Our target is a type I secretion C-terminal target domain-containing protein from an unclassified Halomonas.

Target sequence: LGDAGTVTLPSTDVIKDFTLGTFGVDENADKLDISDLLQAATAQDVDDYVRAHQEGEDTVLSVKTRGGIGDDGEGADQVITLIGVDMEGASSQDFLVKLINSGQLDVE

Starting antibody Fv, with its heavy chain (HC) and light chain (LC) each numbered sequentially: VH: EVQLQQSGPELVKPGASVKVSCKASGYNVLLSRIYWVKQSHGKSLEWIGYIRFVNSKTSYNQKFKGKATLTVDKSSSTAFMHLNSLTSEDSAVYYCARGYRKGEGGFSYWGQGTSVTVSS VL: DIVLTQSPASLAVSLGQRATISCKASQSLYDDGYNYLNWYQQKPGQPPKLLIYAASDLASAIPARFSGSGSGTDFTLNIHPVQEEDAATYYCQQDRGRPITFGGGTKLEIK

All structures and outcomes here are computed rather than measured, so real binding may differ.

## Mutant 1

We begin with HC Asn28Leu, HC Arg101Glu and LC Tyr34Trp. Predicted affinity decreases sharply against the starting design, our first reference. Leucine cannot reproduce HC Asn28's hydrogen bond to target Gln93, and glutamate would put a negative charge beside target Asp48. Either could hurt, but the model cannot place this mutant reliably.

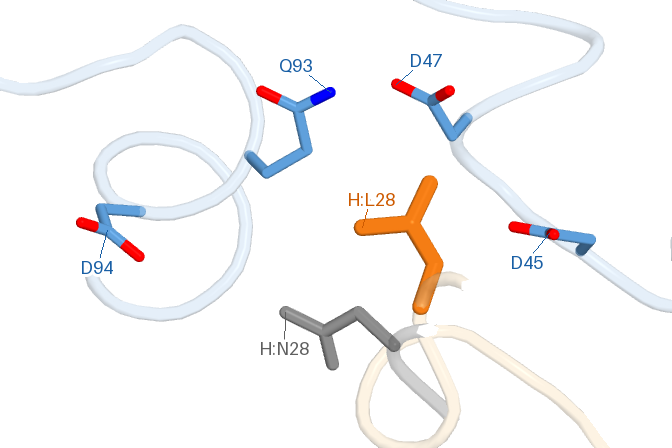
HC Asn28Leu near target Gln93 and Asp94, with the old side chain gray, the new one orange and target residues blue. Throughout, dashed lines are the polar contacts of just the one model drawn; some don't hold up in repeat predictions, and the text doesn't count them.

## Mutant 2

With HC Tyr35Leu, HC Asn55Trp and HC Arg98Tyr, the modelled interaction gets much weaker. In the reference, HC Tyr35 hydrogen-bonds to the target backbone at Ala41 and Ala43, and HC Arg98 forms a salt bridge with target Asp45. Losing that hydroxyl and that charge may be costly, though no dependable structure emerges.

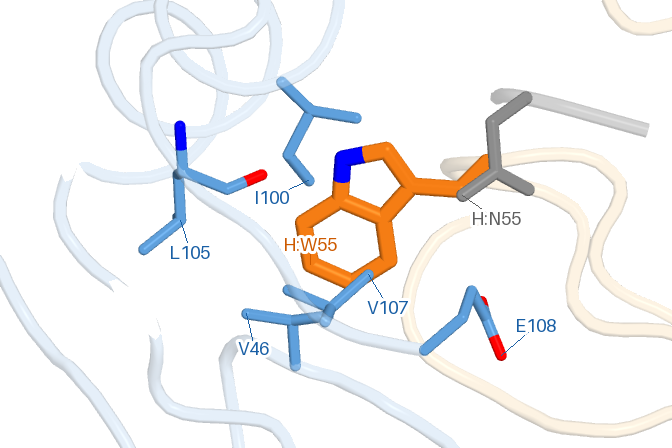
HC Asn55Trp, overlaid on the reference pose, near target Ile100, Val107 and Glu108.

## Mutant 3

Next come HC Leu31Ile, HC Val54Asn and HC Lys57Arg. Computed binding goes down steeply, and the pose is uncertain. HC Leu31 and Val54 normally cover a hydrophobic target patch that includes Val46, Val97 and Ile100. A differently branched side chain and a polar amide plausibly suit it less well.

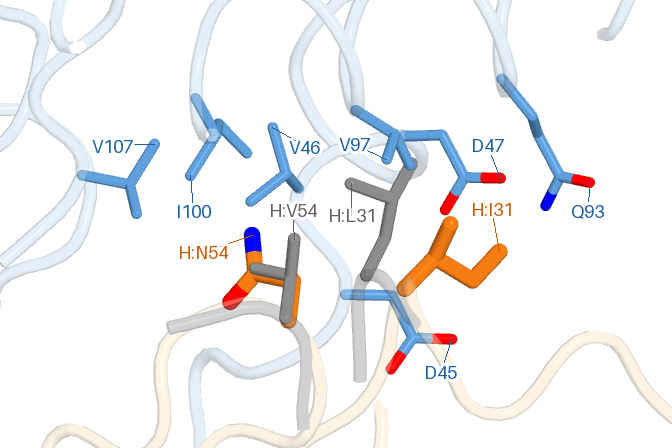
HC Leu31Ile and Val54Asn, overlaid on the reference pose, with target Val46, Val97 and Ile100.

## Mutant 4

HC Arg101Phe, HC Phe107Tyr and LC Asp31Glu leave predicted affinity about level, so the reference stays. The new phenylalanine lies against target Asp47 as well as Asp48, while HC position 107 lets go of target Thr42. LC position 31 still only grazes target Arg66. Elsewhere, hydrogen bonds form and break, perhaps cancelling out.

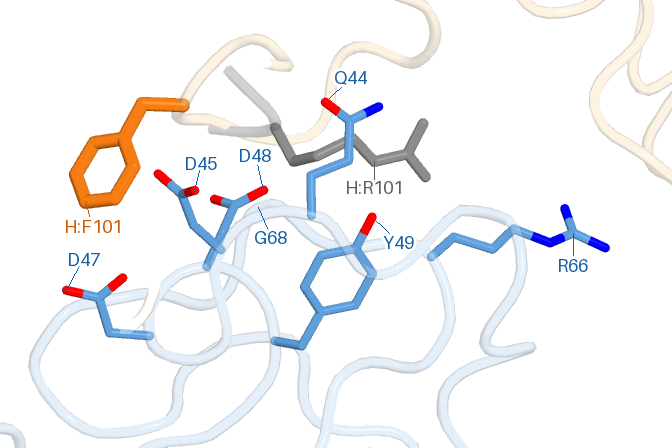
HC Arg101Phe beside target Asp47 and Asp48.

## Mutant 5

The combination of HC Asn28Arg, HC Leu31Val and HC Arg52Asp comes out far behind in the prediction. With no trustworthy pose, we reason from the reference, where HC Arg52 pairs with target Glu108. Aspartate would turn that attraction into repulsion, and valine would reach less far across the hydrophobic patch.

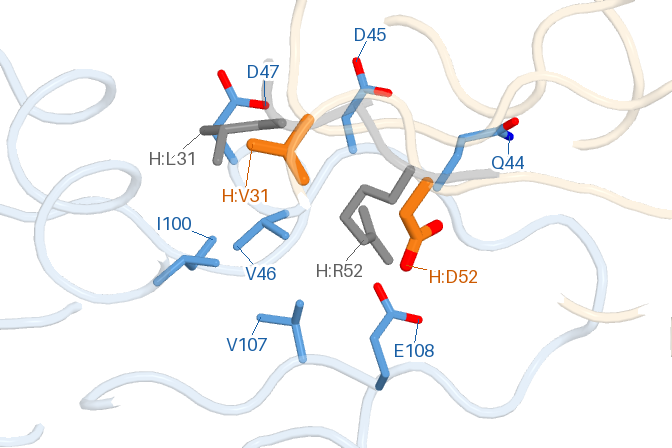
HC Leu31Val and Arg52Asp, overlaid on the reference pose, with target Val46 and Glu108.

## Mutant 6

Now take HC Leu30Pro, HC Arg33Asn and HC Arg98Phe. Computed binding goes down a long way, with no settled placement. The arginines' salt bridges to target Glu108 and Asp45 cannot survive these changes, and proline may distort the loop where HC Leu30 meets target Val97.

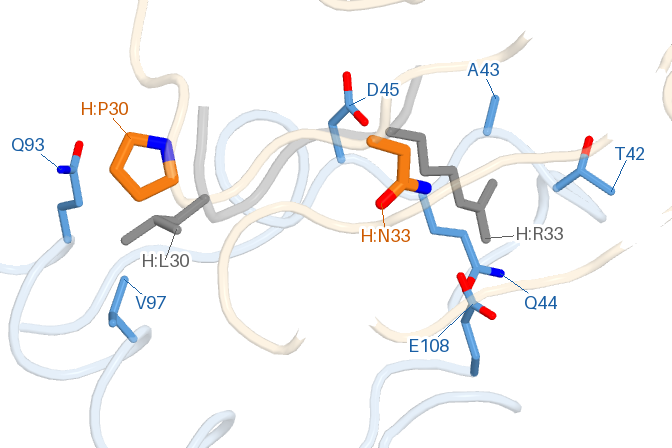
HC Arg33Asn and Leu30Pro with target Ala43, Val97 and Glu108.

## Mutant 7

For HC Leu31Asn, HC Arg52Trp and LC Asp32Ile, predicted affinity decreases greatly. The geometry is unresolved, but these changes would put a polar group on the hydrophobic patch and remove the charges that pair with target Glu108 and Arg66.

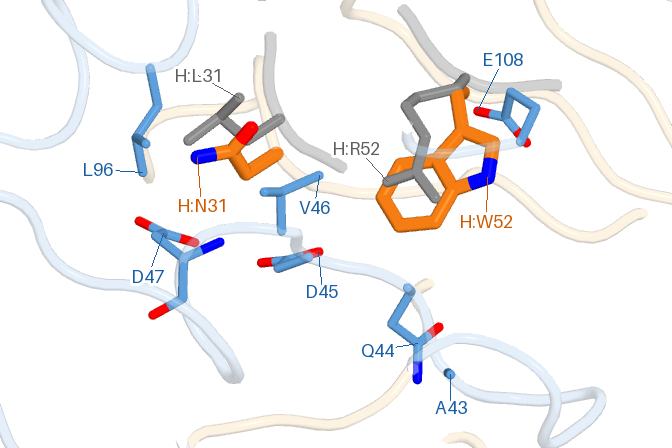
HC Leu31Asn and Arg52Trp, overlaid on the reference pose, with target Val46, Leu96 and Glu108.

## Mutant 8

Here we have HC Arg52Lys, HC Lys102Tyr and HC Gly106Asn. The modelled interaction gets far weaker, leaving no reliable complex to inspect. Lysine keeps the charge at HC position 52, but may not span target Glu108 and the Gln44 backbone as arginine does. Tyrosine also forfeits HC Lys102's salt bridge with target Asp71.

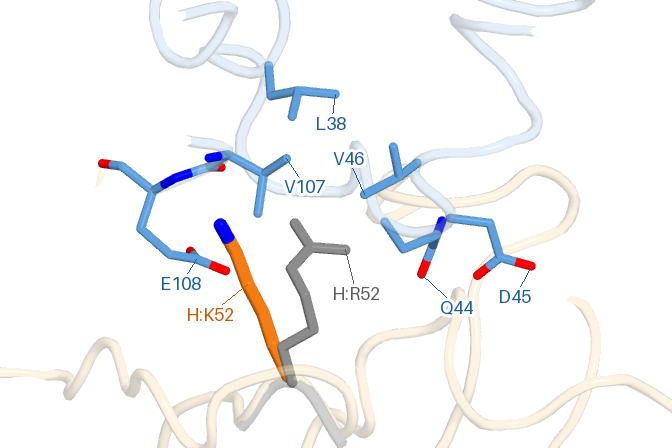
HC Arg52Lys, overlaid on the reference pose, near target Gln44 and Glu108.

## Mutant 9

With HC Asn28Glu, HC Tyr35Trp and LC Gly97Ser, predicted affinity increases, and all three changes enter the reference. Tryptophan keeps tyrosine's contact with target Ala41, Thr42 and Gln44, trading hydrogen bonds to the backbone for one to Gln44. HC Glu28 loses the hydrogen bond to target Gln93, and LC position 97 still just brushes target Ala41.

Elsewhere, HC Arg101 gains a salt bridge with target Asp45. The larger ring may help seat the interface, but we cannot credit it alone.

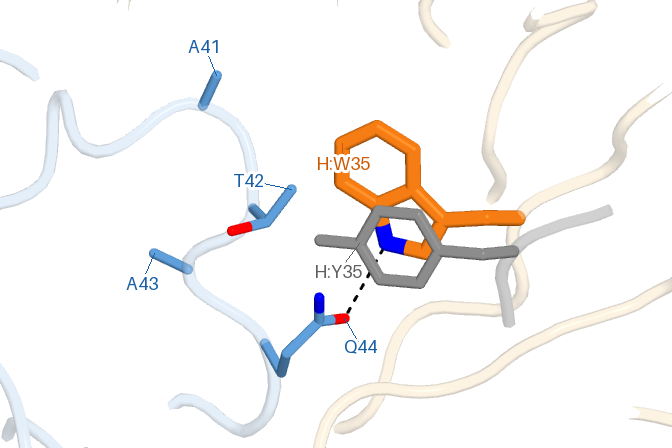
HC Tyr35Trp beside target Ala41, Thr42 and Gln44.

## Mutant 10

HC Asn55Phe, LC Tyr36Phe and LC Asp95Asn come out far behind this new reference in the prediction. The original residues touch target Ile100, Ala40 and Thr42, respectively. Added bulk or altered hydrogen bonding could be responsible, but without a credible pose the cause stays open.

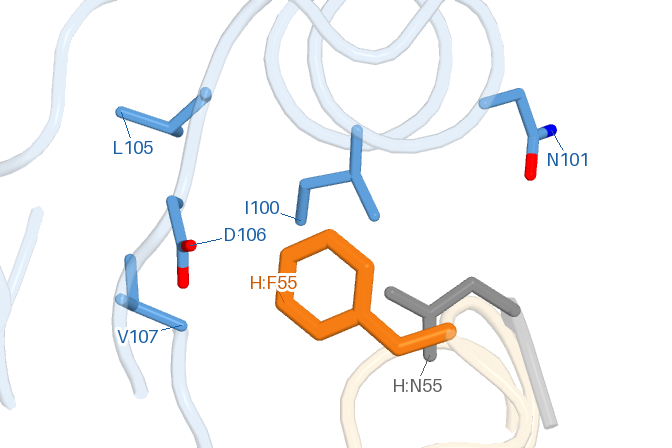
HC Asn55Phe near target Ile100 and Val107.

## Mutant 11

Next are HC Asn55Arg, HC Arg101Leu and LC Tyr36Gly. Computed binding goes down sharply. HC Arg55 adds contact with target Asn101, but leucine abandons the salt bridges to target Asp45 and Asp47, and glycine no longer reaches target Ala40. Phenylalanine was tolerated at HC position 101 in mutant 4, so lost charge may be only part of the explanation.

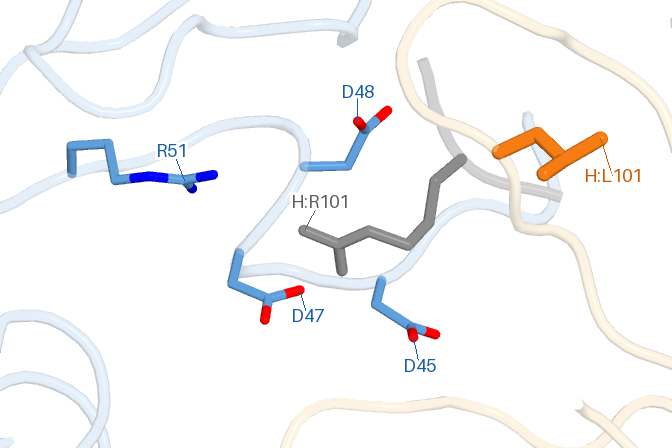
HC Arg101Leu with target Asp45, Asp47 and Asp48.

## Mutant 12

After HC Tyr50Leu, HC Gly99Asn and HC Gly103Ala, the modelled interaction gets much weaker, and its geometry becomes uncertain. Leucine cannot supply HC Tyr50's hydrogen bond to target Glu108. The glycines sit by target Gln44 and Asp48, where these particular replacements may fit poorly.

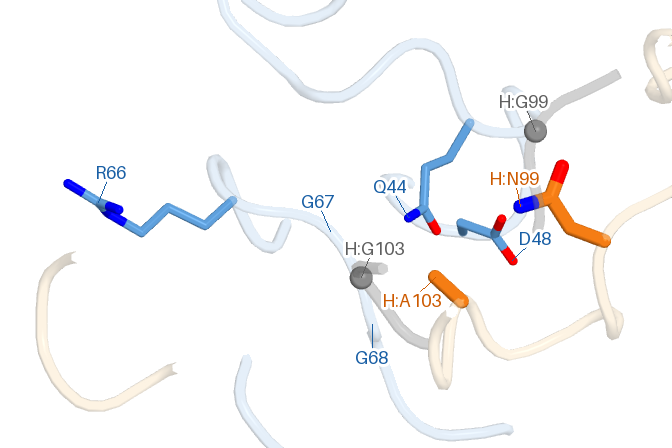
HC Gly103Ala and Gly99Asn near target Gln44 and Asp48.

## Mutant 13

Now consider HC Leu31Phe, HC Arg52Ser and LC Tyr34Ser. Predicted affinity decreases steeply. Phenylalanine retains leucine's contacts, but HC Ser52 offers target Glu108 only a hydrogen bond in place of a salt bridge, and no longer holds the target's Gln44 backbone. LC Ser34 also loses touch with target Arg66. The serines therefore look the likelier cause.

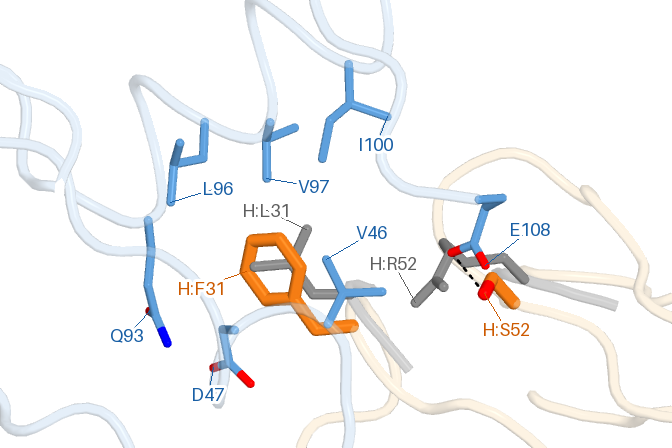
HC Leu31Phe and Arg52Ser with target Val46, Val97 and Glu108.

## Mutant 14

For HC Tyr100Pro, HC Gly103Ser and HC Phe107Arg, computed binding goes up, and this mutant becomes the reference. Serine keeps glycine's backbone hydrogen bond to target Asp48 and adds another through its hydroxyl. Proline skims the target where tyrosine made no lasting contact, while arginine gives up phenylalanine's contact with target Thr42. The added bond and a stiffer loop may both help, though neither is tested alone.

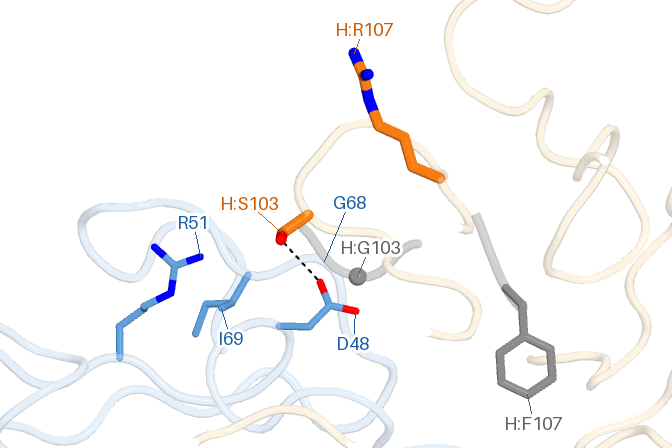
HC Gly103Ser and Phe107Arg near target Asp48, with the earlier binder overlaid on the mutant's pose.

## Mutant 15

With HC Glu28Asp, HC Gly99Arg and LC Ile100Ala, the design comes out far behind in the prediction. Aspartate still hydrogen-bonds to target Gln93, alanine drops a faint contact with target Ala41, and arginine now rests against target Gln44. Meanwhile, HC Arg33 and Arg52 lose hydrogen bonds to the target backbone at Gln44 and Ala43, suggesting that the added bulk disturbs them.

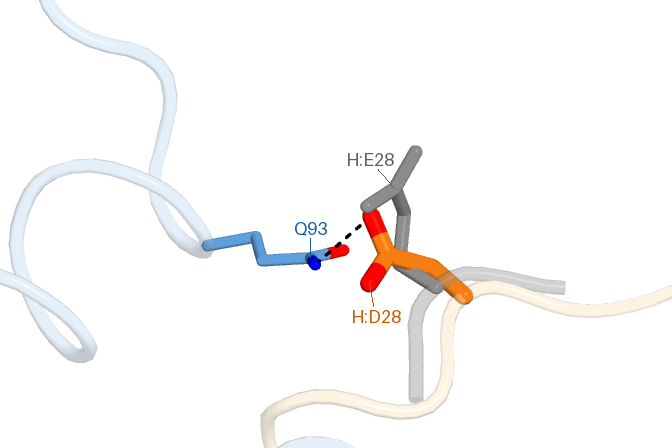
HC Glu28Asp beside target Gln93.

## What this target wants

The best design is mutant 14, far ahead of the start in the prediction, with a moderately confident interface. It carries HC Asn28Glu, Tyr35Trp, Tyr100Pro, Gly103Ser and Phe107Arg, plus LC Gly97Ser.

Its sequence: VH: EVQLQQSGPELVKPGASVKVSCKASGYEVLLSRIWWVKQSHGKSLEWIGYIRFVNSKTSYNQKFKGKATLTVDKSSSTAFMHLNSLTSEDSAVYYCARGPRKSEGGRSYWGQGTSVTVSS VL: DIVLTQSPASLAVSLGQRATISCKASQSLYDDGYNYLNWYQQKPGQPPKLLIYAASDLASAIPARFSGSGSGTDFTLNIHPVQEEDAATYYCQQDRSRPITFGGGTKLEIK

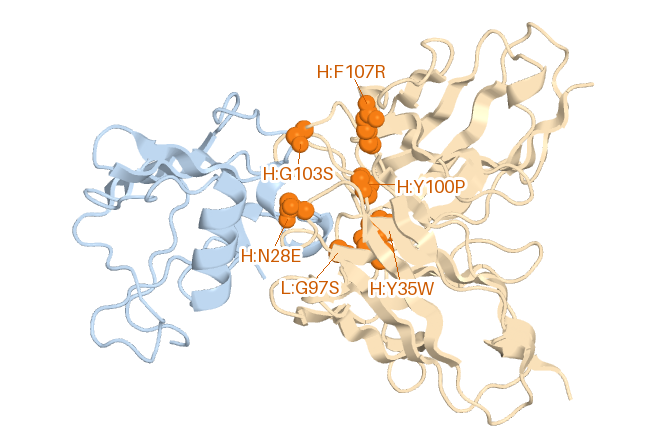
The final complex, with the target pale blue, the binder pale orange and side chains that differ from the start as orange spheres.

The predictions favor positive charge facing the target's acidic residues: HC Arg33 and Arg52 at Glu108, and HC Arg98 and Arg101 around Asp45 and Asp47. They favor aliphatic side chains at HC positions 30, 31 and 54 over the hydrophobic patch, a large aromatic at HC 35 against target Gln44, and a small hydrogen-bond donor at HC 103 for target Asp48. Around target Arg66, the preferred design keeps LC Asp31, Asp32, Tyr34 and Tyr36.

The predictions argue against removing those salt bridges, putting polar groups on the hydrophobic patch or crowding HC position 99. Every mutant that replaces HC Leu31 or Arg52 falls far behind, even with a similar side chain. Because changes always come in groups, each single-position preference remains an inference.